The target is a DUF721 domain-containing protein.

Target sequence: MTSALDGVLARVEPKTPLARLQRVWPGVVGPVLTPHATPTAMSGDGVVTVTCDAAVWAQEMDLLAYELIDRLNAELGPGTVRELRCRATDSAAWARQRRPRRKTERK

Starting binder sequence: SREQRREALRELRKFVLKNTGSIEIVMLSLLKFKEELKKKPESVSPEEIASLAERAYVEAARAQ

Folding the sequences together gives this model.
């Protein structure tokens, strides 16, 4: 969820599939994990890229993929998420990714 | 053994998910368990492995 508009609009309905996913994500994974693992891309056919700040998070989240998909689709509707692709990035890239001006995400 | 460690990870994941329904507690438990296992020799007993798994879960659940 991006709050570039000062949080007032953070309460409005998300307009994209990725934004909808990002809205429900903290409730699915919990507040401690959310800053360490975040969905950063979603394809039109339901493939979600989850970017993690360490390889161990990515590895374990990958092993929980069925449970995560089930919980996400319970919030988003059946068949919305079809696959999770979990990857890790280094700490500096992770910090920059939290800033709103990110330009490197793939469509 | 390595096989015993992998089986213990699978069992811990399944146990914690079934008992808590929390992805967060599962992930925290597994991270703690893996960290503690790295400190142990390959010869670590199945009983000690099970004890480490239980402690990892209890600590992760209490941190919530």
């Amino acid at each position: 969820m991006t709050s570039a508009l000062d949080g007032v609009l953070a309460r409005v309905e998300p307009k994209t599939p990725l934004a909808r996913l990002q809205r429900v994500w903290p409730g699915v994974v919990g507040p401690v994990l959310t800053p360490h693992a975040t969905p950063t891309a979603m394809s039109g056919d339901g493939v979600v890229t989850v970017t993690c700040d360490a390889a161990v998070w990515a590895q374990e989240m990958d092993l929980l993929a069925y449970e995560l998909i089930d919980r996400l689709n319970a919030e988003l509707g059946p068949g919305t998420v079809r696959e999770l692709r979990c990857r890790a990035t280094d700490s500096a890239a992770w910090a920059r990714q939290r800033r709103p001006r990110r330009k490197t995400e793939r469509k | 053994s390595r096989e015993q460690r992998r089986e213990a990870l699978r069992e811990l994941r399944k146990f914690v998910l079934k008992n808590t329904g929390s992805i967060e507690i599962v992930m925290l438990s597994l991270l703690k368990f893996k960290e503690e296992l790295k400190k142990k020799p390959e010869s670590v007993s199945p009983e000690e492995i099970a004890s480490l798994a239980e402690r990892a879960y209890v600590e992760a659940a209490r941190a919530q």

All structures here are computer models, and the binding effects estimated from them have not been tested by experiment.

## I23E

Is binding gained or reduced with I23E? Sharply reduced, according to the prediction. The binder's Ile23, in its second helix, rests against the target's Glu67, Leu68 and Arg71, whereas the variant has no reliable docked position. Glutamate probably fares badly because it brings a negative charge beside Glu67 and removes nonpolar contact with Leu68.

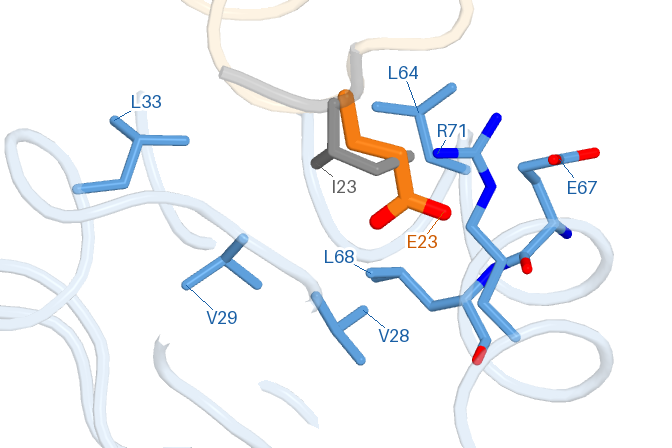
I23E is overlaid on the parent's pose near Glu67, Leu68 and Arg71, with the old side chain gray, the new one orange and target residues blue. Dashes in these pictures mark polar contacts in a single prediction; the text counts only contacts that most of the models share.

## L17K

Frankly, is L17K bad news for binding? Yes, predicted binding suffers. Leu17, in the binder's first helix, leans on the target's Glu67. Lysine might seem a natural partner for that acid, but the model cannot place the variant with confidence. The site may value leucine's nonpolar shape above an opposite charge.

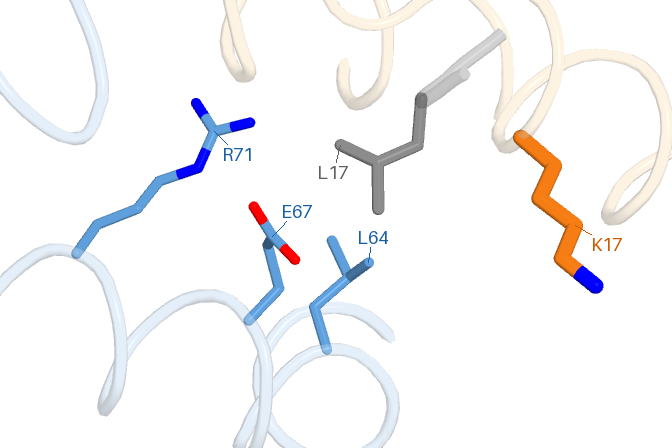
L17K is overlaid on the parent's pose beside the target's Leu64, Glu67 and Arg71.

## L28F

How would you describe the impact of L28F on binding? Negligible, most likely, going by the model. Leu28, in the binder's second helix, touches the target's Val32. Phenylalanine keeps that contact and also reaches the target's Trp57, so a larger hydrophobic group seems to fit without adding a benefit. The starting design remains the parent sequence.

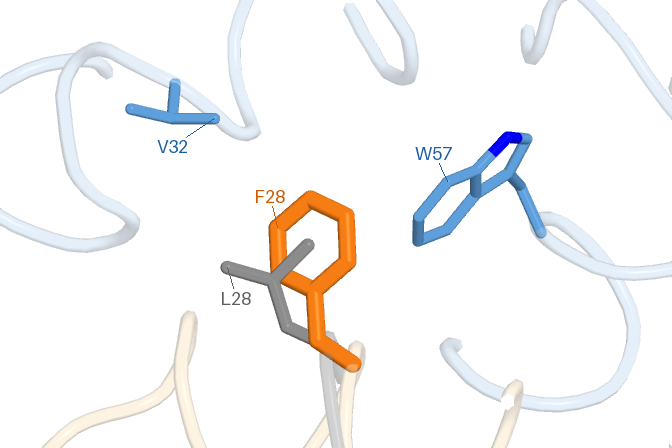
L28F is shown with the target's Val32 and Trp57.

## M27V

Is the M27V variant an improvement over the parent sequence for binding the target? Yes, a predicted improvement. The binder's Met27 stretches from the second helix across the target's Leu33, Trp57, Glu60, Met61 and Leu64. Valine gives up Met61 and Leu64, but the binder's Leu28 now meets Trp57. A shorter, stiffer side chain may let the helix seat more comfortably. M27V is carried forward.

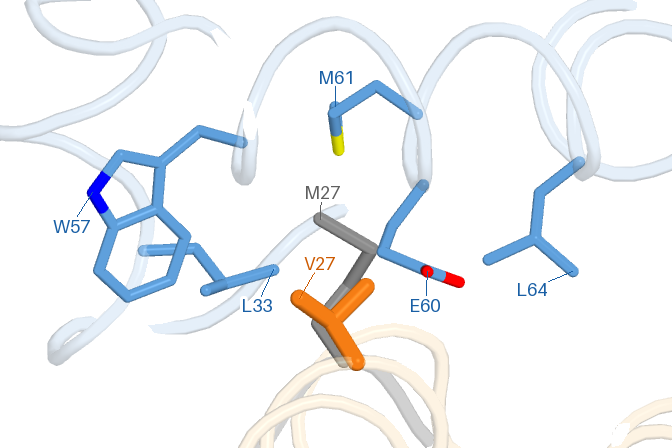
M27V is shown among the target's Leu33, Trp57, Glu60, Met61 and Leu64.

## R13H

In terms of binding, is the R13H variant an improvement or a regression over the parent sequence? A large regression in the model. In the parent, Arg13 of the binder's first helix forms a salt bridge with the target's Glu60 and lies along Leu63 and Leu64. The variant has no dependable binding pose. Histidine, shorter and mostly uncharged, probably cannot fill either role.

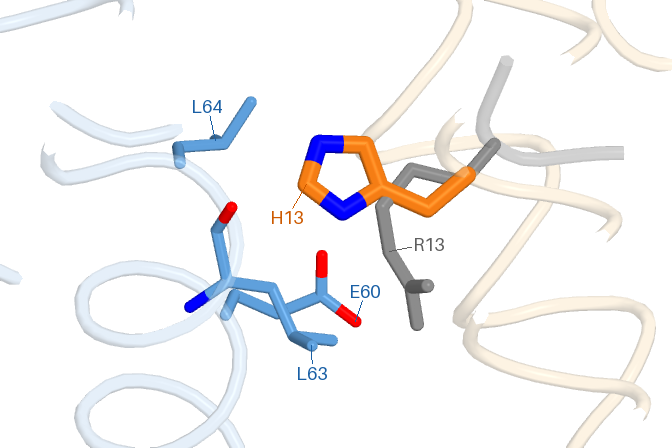
R13H is shown with the target's Glu60, Leu63 and Leu64.

## L28R

Does L28R leave the binder binding the target better or worse than the parent sequence? Much worse, the prediction says. The binder's Leu28 sits against the target's Val32 and Trp57, and with arginine no convincing complex emerges. Since phenylalanine is tolerated here, charge against a nonpolar patch is a likelier problem than size.

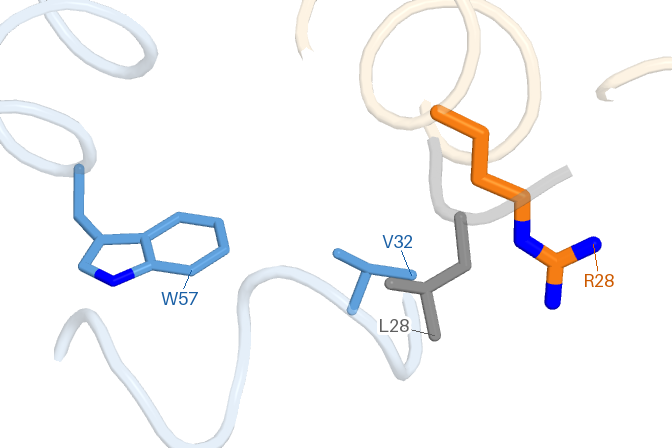
L28R is shown beside the target's Val32 and Trp57.

## I23L

Is binding gained or reduced with I23L? Reduced, as modeled. Leucine touches the same target residues that the binder's Ile23 does in the parent: Leu64, Glu67, Leu68 and Arg71. Farther along, however, the binder's Leu28 loses contact with the target's Trp57. Moving the side chain's branch point may shift how the whole helix lies.

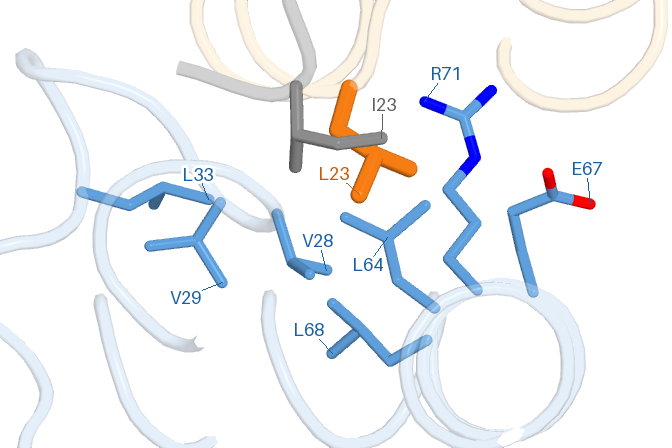
L23 after the I23L replacement is shown with the target's Leu64, Glu67, Leu68 and Arg71.

## E24F and L31W

Is the pairing of E24F and L31W bad news for binding? Yes, predicted binding suffers heavily. In the binder's second helix, Glu24 lies against the target loop at Gly30, Val32 and Leu33 and hydrogen-bonds to the backbone of the latter two. The binder's Leu31 covers the target's Val56, Trp57 and Glu60. The variant's placement is uncertain. Phenylalanine cannot make those hydrogen bonds and tryptophan may crowd the interface, but their effects cannot be separated.

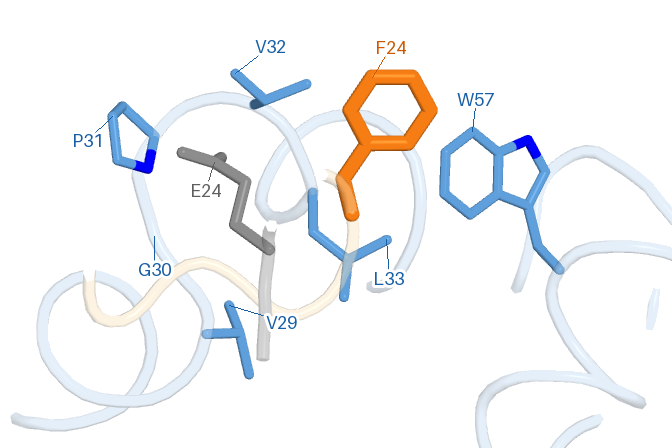
E24F is shown near the target's Gly30, Val32, Leu33 and Trp57.

## L17F

How would you describe the impact of L17F on binding? Negative, most likely, in the calculation. Phenylalanine preserves the contact between the binder's Leu17 and the target's Glu67, and adds one with Leu64. The contacts do not explain the decline, though together with the lysine result it suggests a preference for leucine's particular shape.

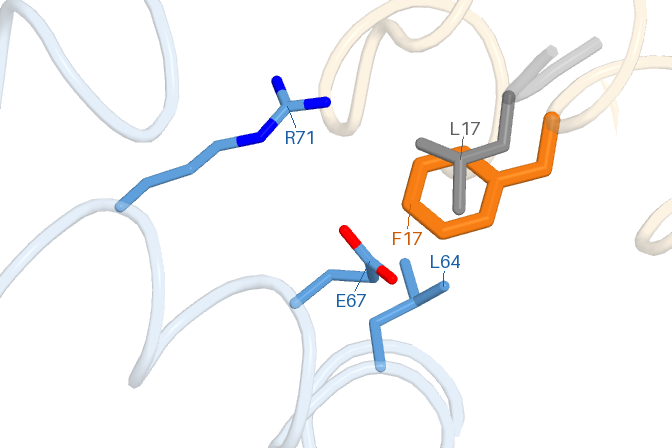
L17F is shown with the target's Leu64, Glu67 and Arg71.

## L28D

Is the L28D variant an improvement over the parent sequence for binding the target? No, it is predicted to be a big step backward. Aspartate takes away the nonpolar surface that the binder's Leu28 offers the target's Val32 and Trp57, and the model finds no trustworthy pose. This patch appears to accept hydrophobic residues and reject charges of either sign.

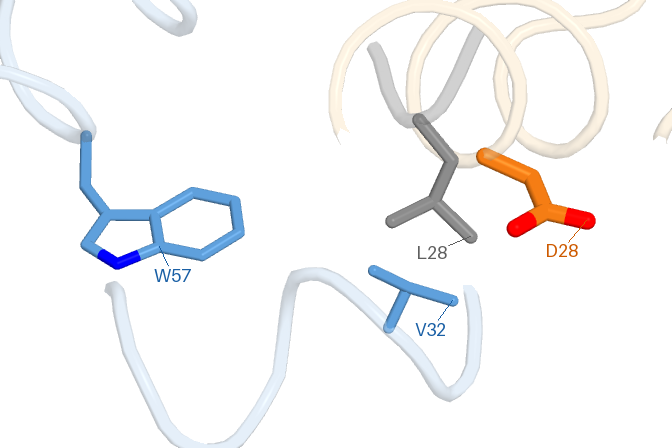
L28D is shown beside the target's Val32 and Trp57.

## E24K

In terms of binding, is the E24K variant an improvement or a regression over the parent sequence? A severe computed regression. The binder's Glu24 hydrogen-bonds to the backbone of the target's Val32 and Leu33, presumably by accepting from their NH groups. Lysine's side chain can only donate, which may be why the variant does not dock with any certainty.

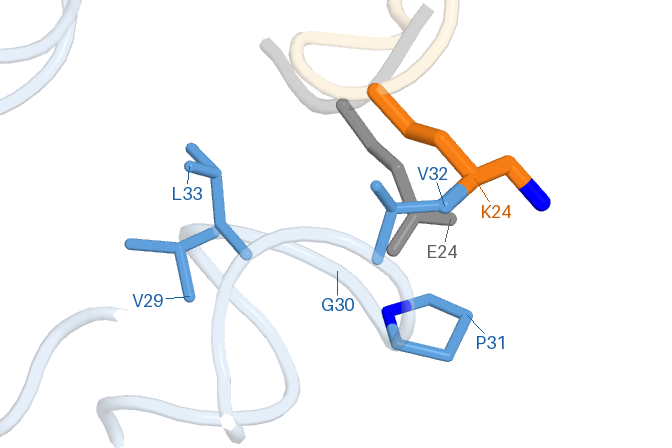
E24K is shown at the target's Gly30, Pro31, Val32 and Leu33.

## I23V

Does I23V leave the binder binding the target better or worse than the parent sequence? Worse, by prediction. Valine retains the contacts of the binder's Ile23 with the target's Leu68 and Arg71 but no longer reaches Leu64 or Glu67. Leucine has the size and valine the branching, yet this site seems to need both.

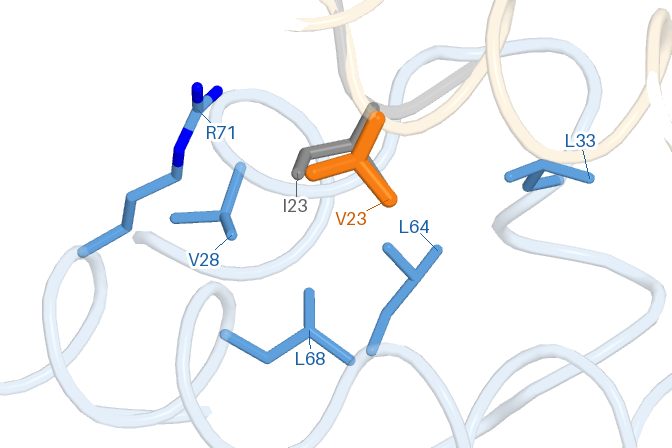
I23V is shown near the target's Leu64, Leu68 and Arg71, with the parent overlaid on the variant's pose.

## L30A and E48T

Is binding gained or reduced with L30A and E48T together? Gained, in the model. Leu30, in the binder's second helix, presses on the target's Glu60, which alanine only grazes. Position 48, in the binder's third helix, has no lasting target contact as glutamate or threonine. The binder's Arg13 also loses touch with the target's Leu64. Less bulk beside the charged Glu60 could help, but neither replacement can be credited alone. Both enter the parent sequence.

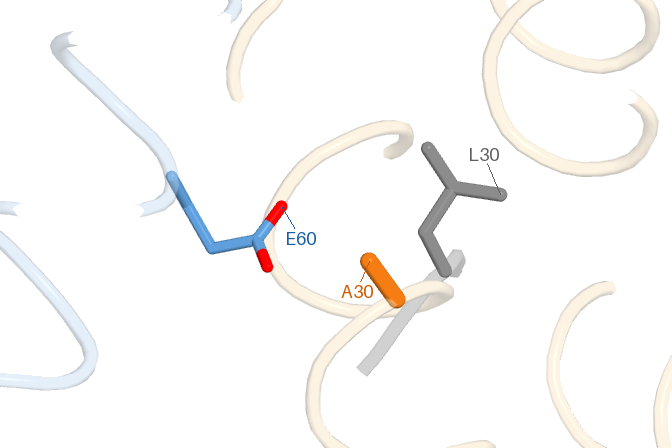
L30A is shown next to the target's Glu60.

## R10N and L17D

Do R10N and L17D together spell trouble for binding? Yes, predicted binding drops steeply. Position 10, in the binder's first helix, makes no consistent target contact before or after. The binder's Leu17 rests on the target's Glu67, whereas Asp17 forms a salt bridge with the target's Arg71 but puts a like charge close to Glu67. Repulsion and the lost leucine may outweigh the bridge, although R10N could also contribute.

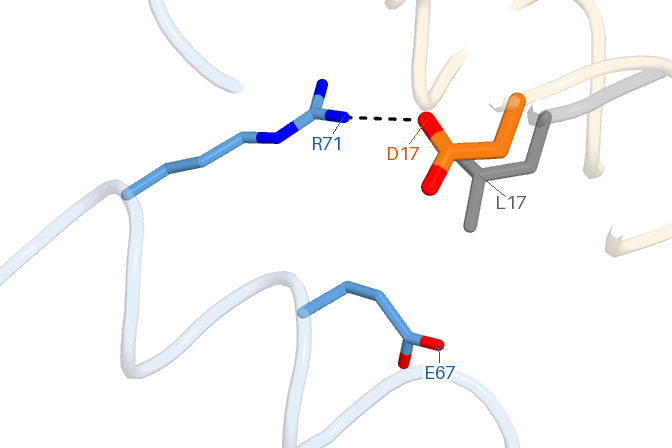
L17D is shown with the target's Glu67 and Arg71.

## E24M

How would you describe the impact of E24M on binding? Negative, most likely, judging from the model. Methionine keeps the contacts of the binder's Glu24 with the target's Gly30, Val32 and Leu33 and adds Pro31, but the backbone hydrogen bonds disappear. Extra packing apparently cannot replace them. Like phenylalanine and lysine, methionine lacks glutamate's strong hydrogen-bond acceptors.

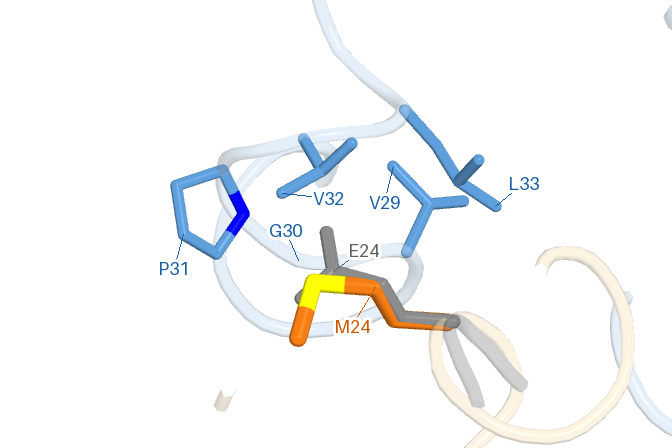
E24M is shown against the target's Gly30, Pro31, Val32 and Leu33.

## F33L

Is the F33L variant an improvement over the parent sequence for binding the target? Yes, a modeled improvement. Position 33 lies in the binder's second helix, and neither phenylalanine nor leucine there stays in contact with the target. Interface contacts therefore offer no explanation, though a change in the binder's own packing is possible. F33L is kept.

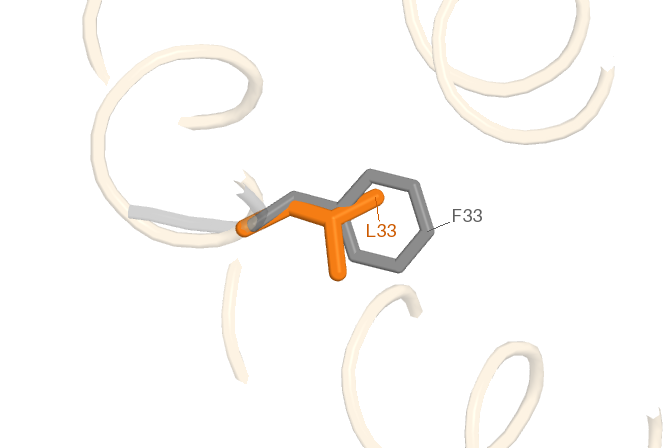
F33L is shown with no target residue close enough to draw.

## L31A

In terms of binding, is the L31A variant an improvement or a regression over the parent sequence? An improvement, the model predicts. The binder's Leu31 touches the target's Val56, Trp57 and Glu60. Alanine keeps only Trp57, while the binder's Ala30 now settles against Glu60. Trimming the side chain may let the helix sit closer, which would also fit the poor result of the variant containing L31W. L31A joins the parent sequence.

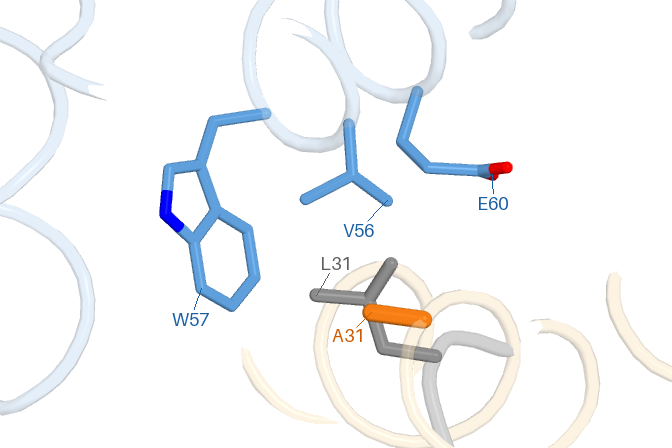
L31A is shown with the target's Val56, Trp57 and Glu60.

## I23Y

Does I23Y leave the binder binding the target better or worse than the parent sequence? Far worse, as computed. The binder's Ile23 nestles among the target's Leu64, Glu67, Leu68 and Arg71, and with tyrosine the model cannot settle on a credible pose. The ring is probably too bulky for a site where even leucine and valine fall short.

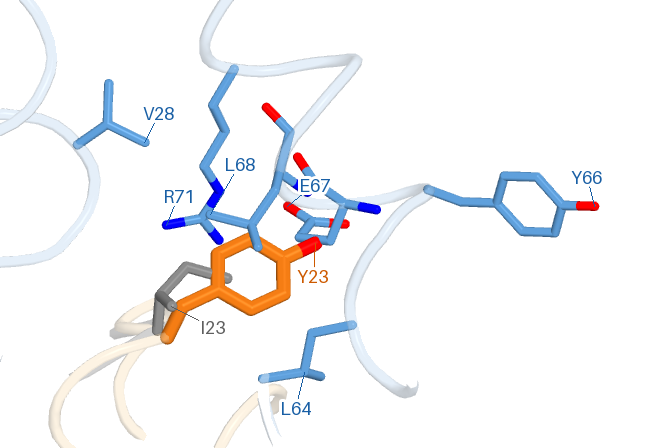
I23Y is overlaid on the parent's pose near the target's Leu64, Glu67, Leu68 and Arg71.

## What this target wants from a binder

The best design carries M27V, L30A, L31A, F33L and E48T. Its interface is modeled with confidence, and it is predicted to bind far better than the starting design.

Its sequence is: SREQRREALRELRKFVLKNTGSIEIVVLSAAKLKEELKKKPESVSPETIASLAERAYVEAARAQ

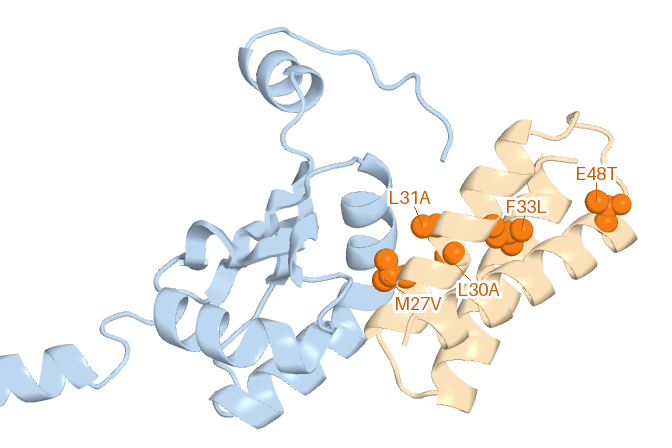
The final complex shows the target in pale blue and the binder in pale orange, with side chains that differ from the start as orange spheres.

The predictions favor keeping isoleucine at binder position 23, against the target's Leu64, Glu67, Leu68 and Arg71, and glutamate at 24, to hydrogen-bond with the backbone of the target's Val32 and Leu33. They also favor the binder's Arg13, paired with the target's Glu60, and Leu17, resting on Glu67. Binder position 28 needs a hydrophobic side chain for the target's Val32 and Trp57, with leucine and phenylalanine about equal.

Facing the target's Trp57 and Glu60, the models prefer small residues: the binder's Val27 and Ala31, and possibly Ala30, which is tested only alongside E48T. Leucine at binder position 33 appears to help indirectly. Other contacts in the final model go untested by replacement: the binder's Gly21 hydrogen-bonds through backbone to the target's Arg71, Val26 touches Leu64, and Lys34 engages Gln59 and Glu60.

The predictions argue against charges at binder positions 17, 23 and 28, aromatic rings at 17 and 23, and giving up the polar interactions at 13 and 24. On this surface, a well-fitting side chain appears to matter more than one that touches more of the target.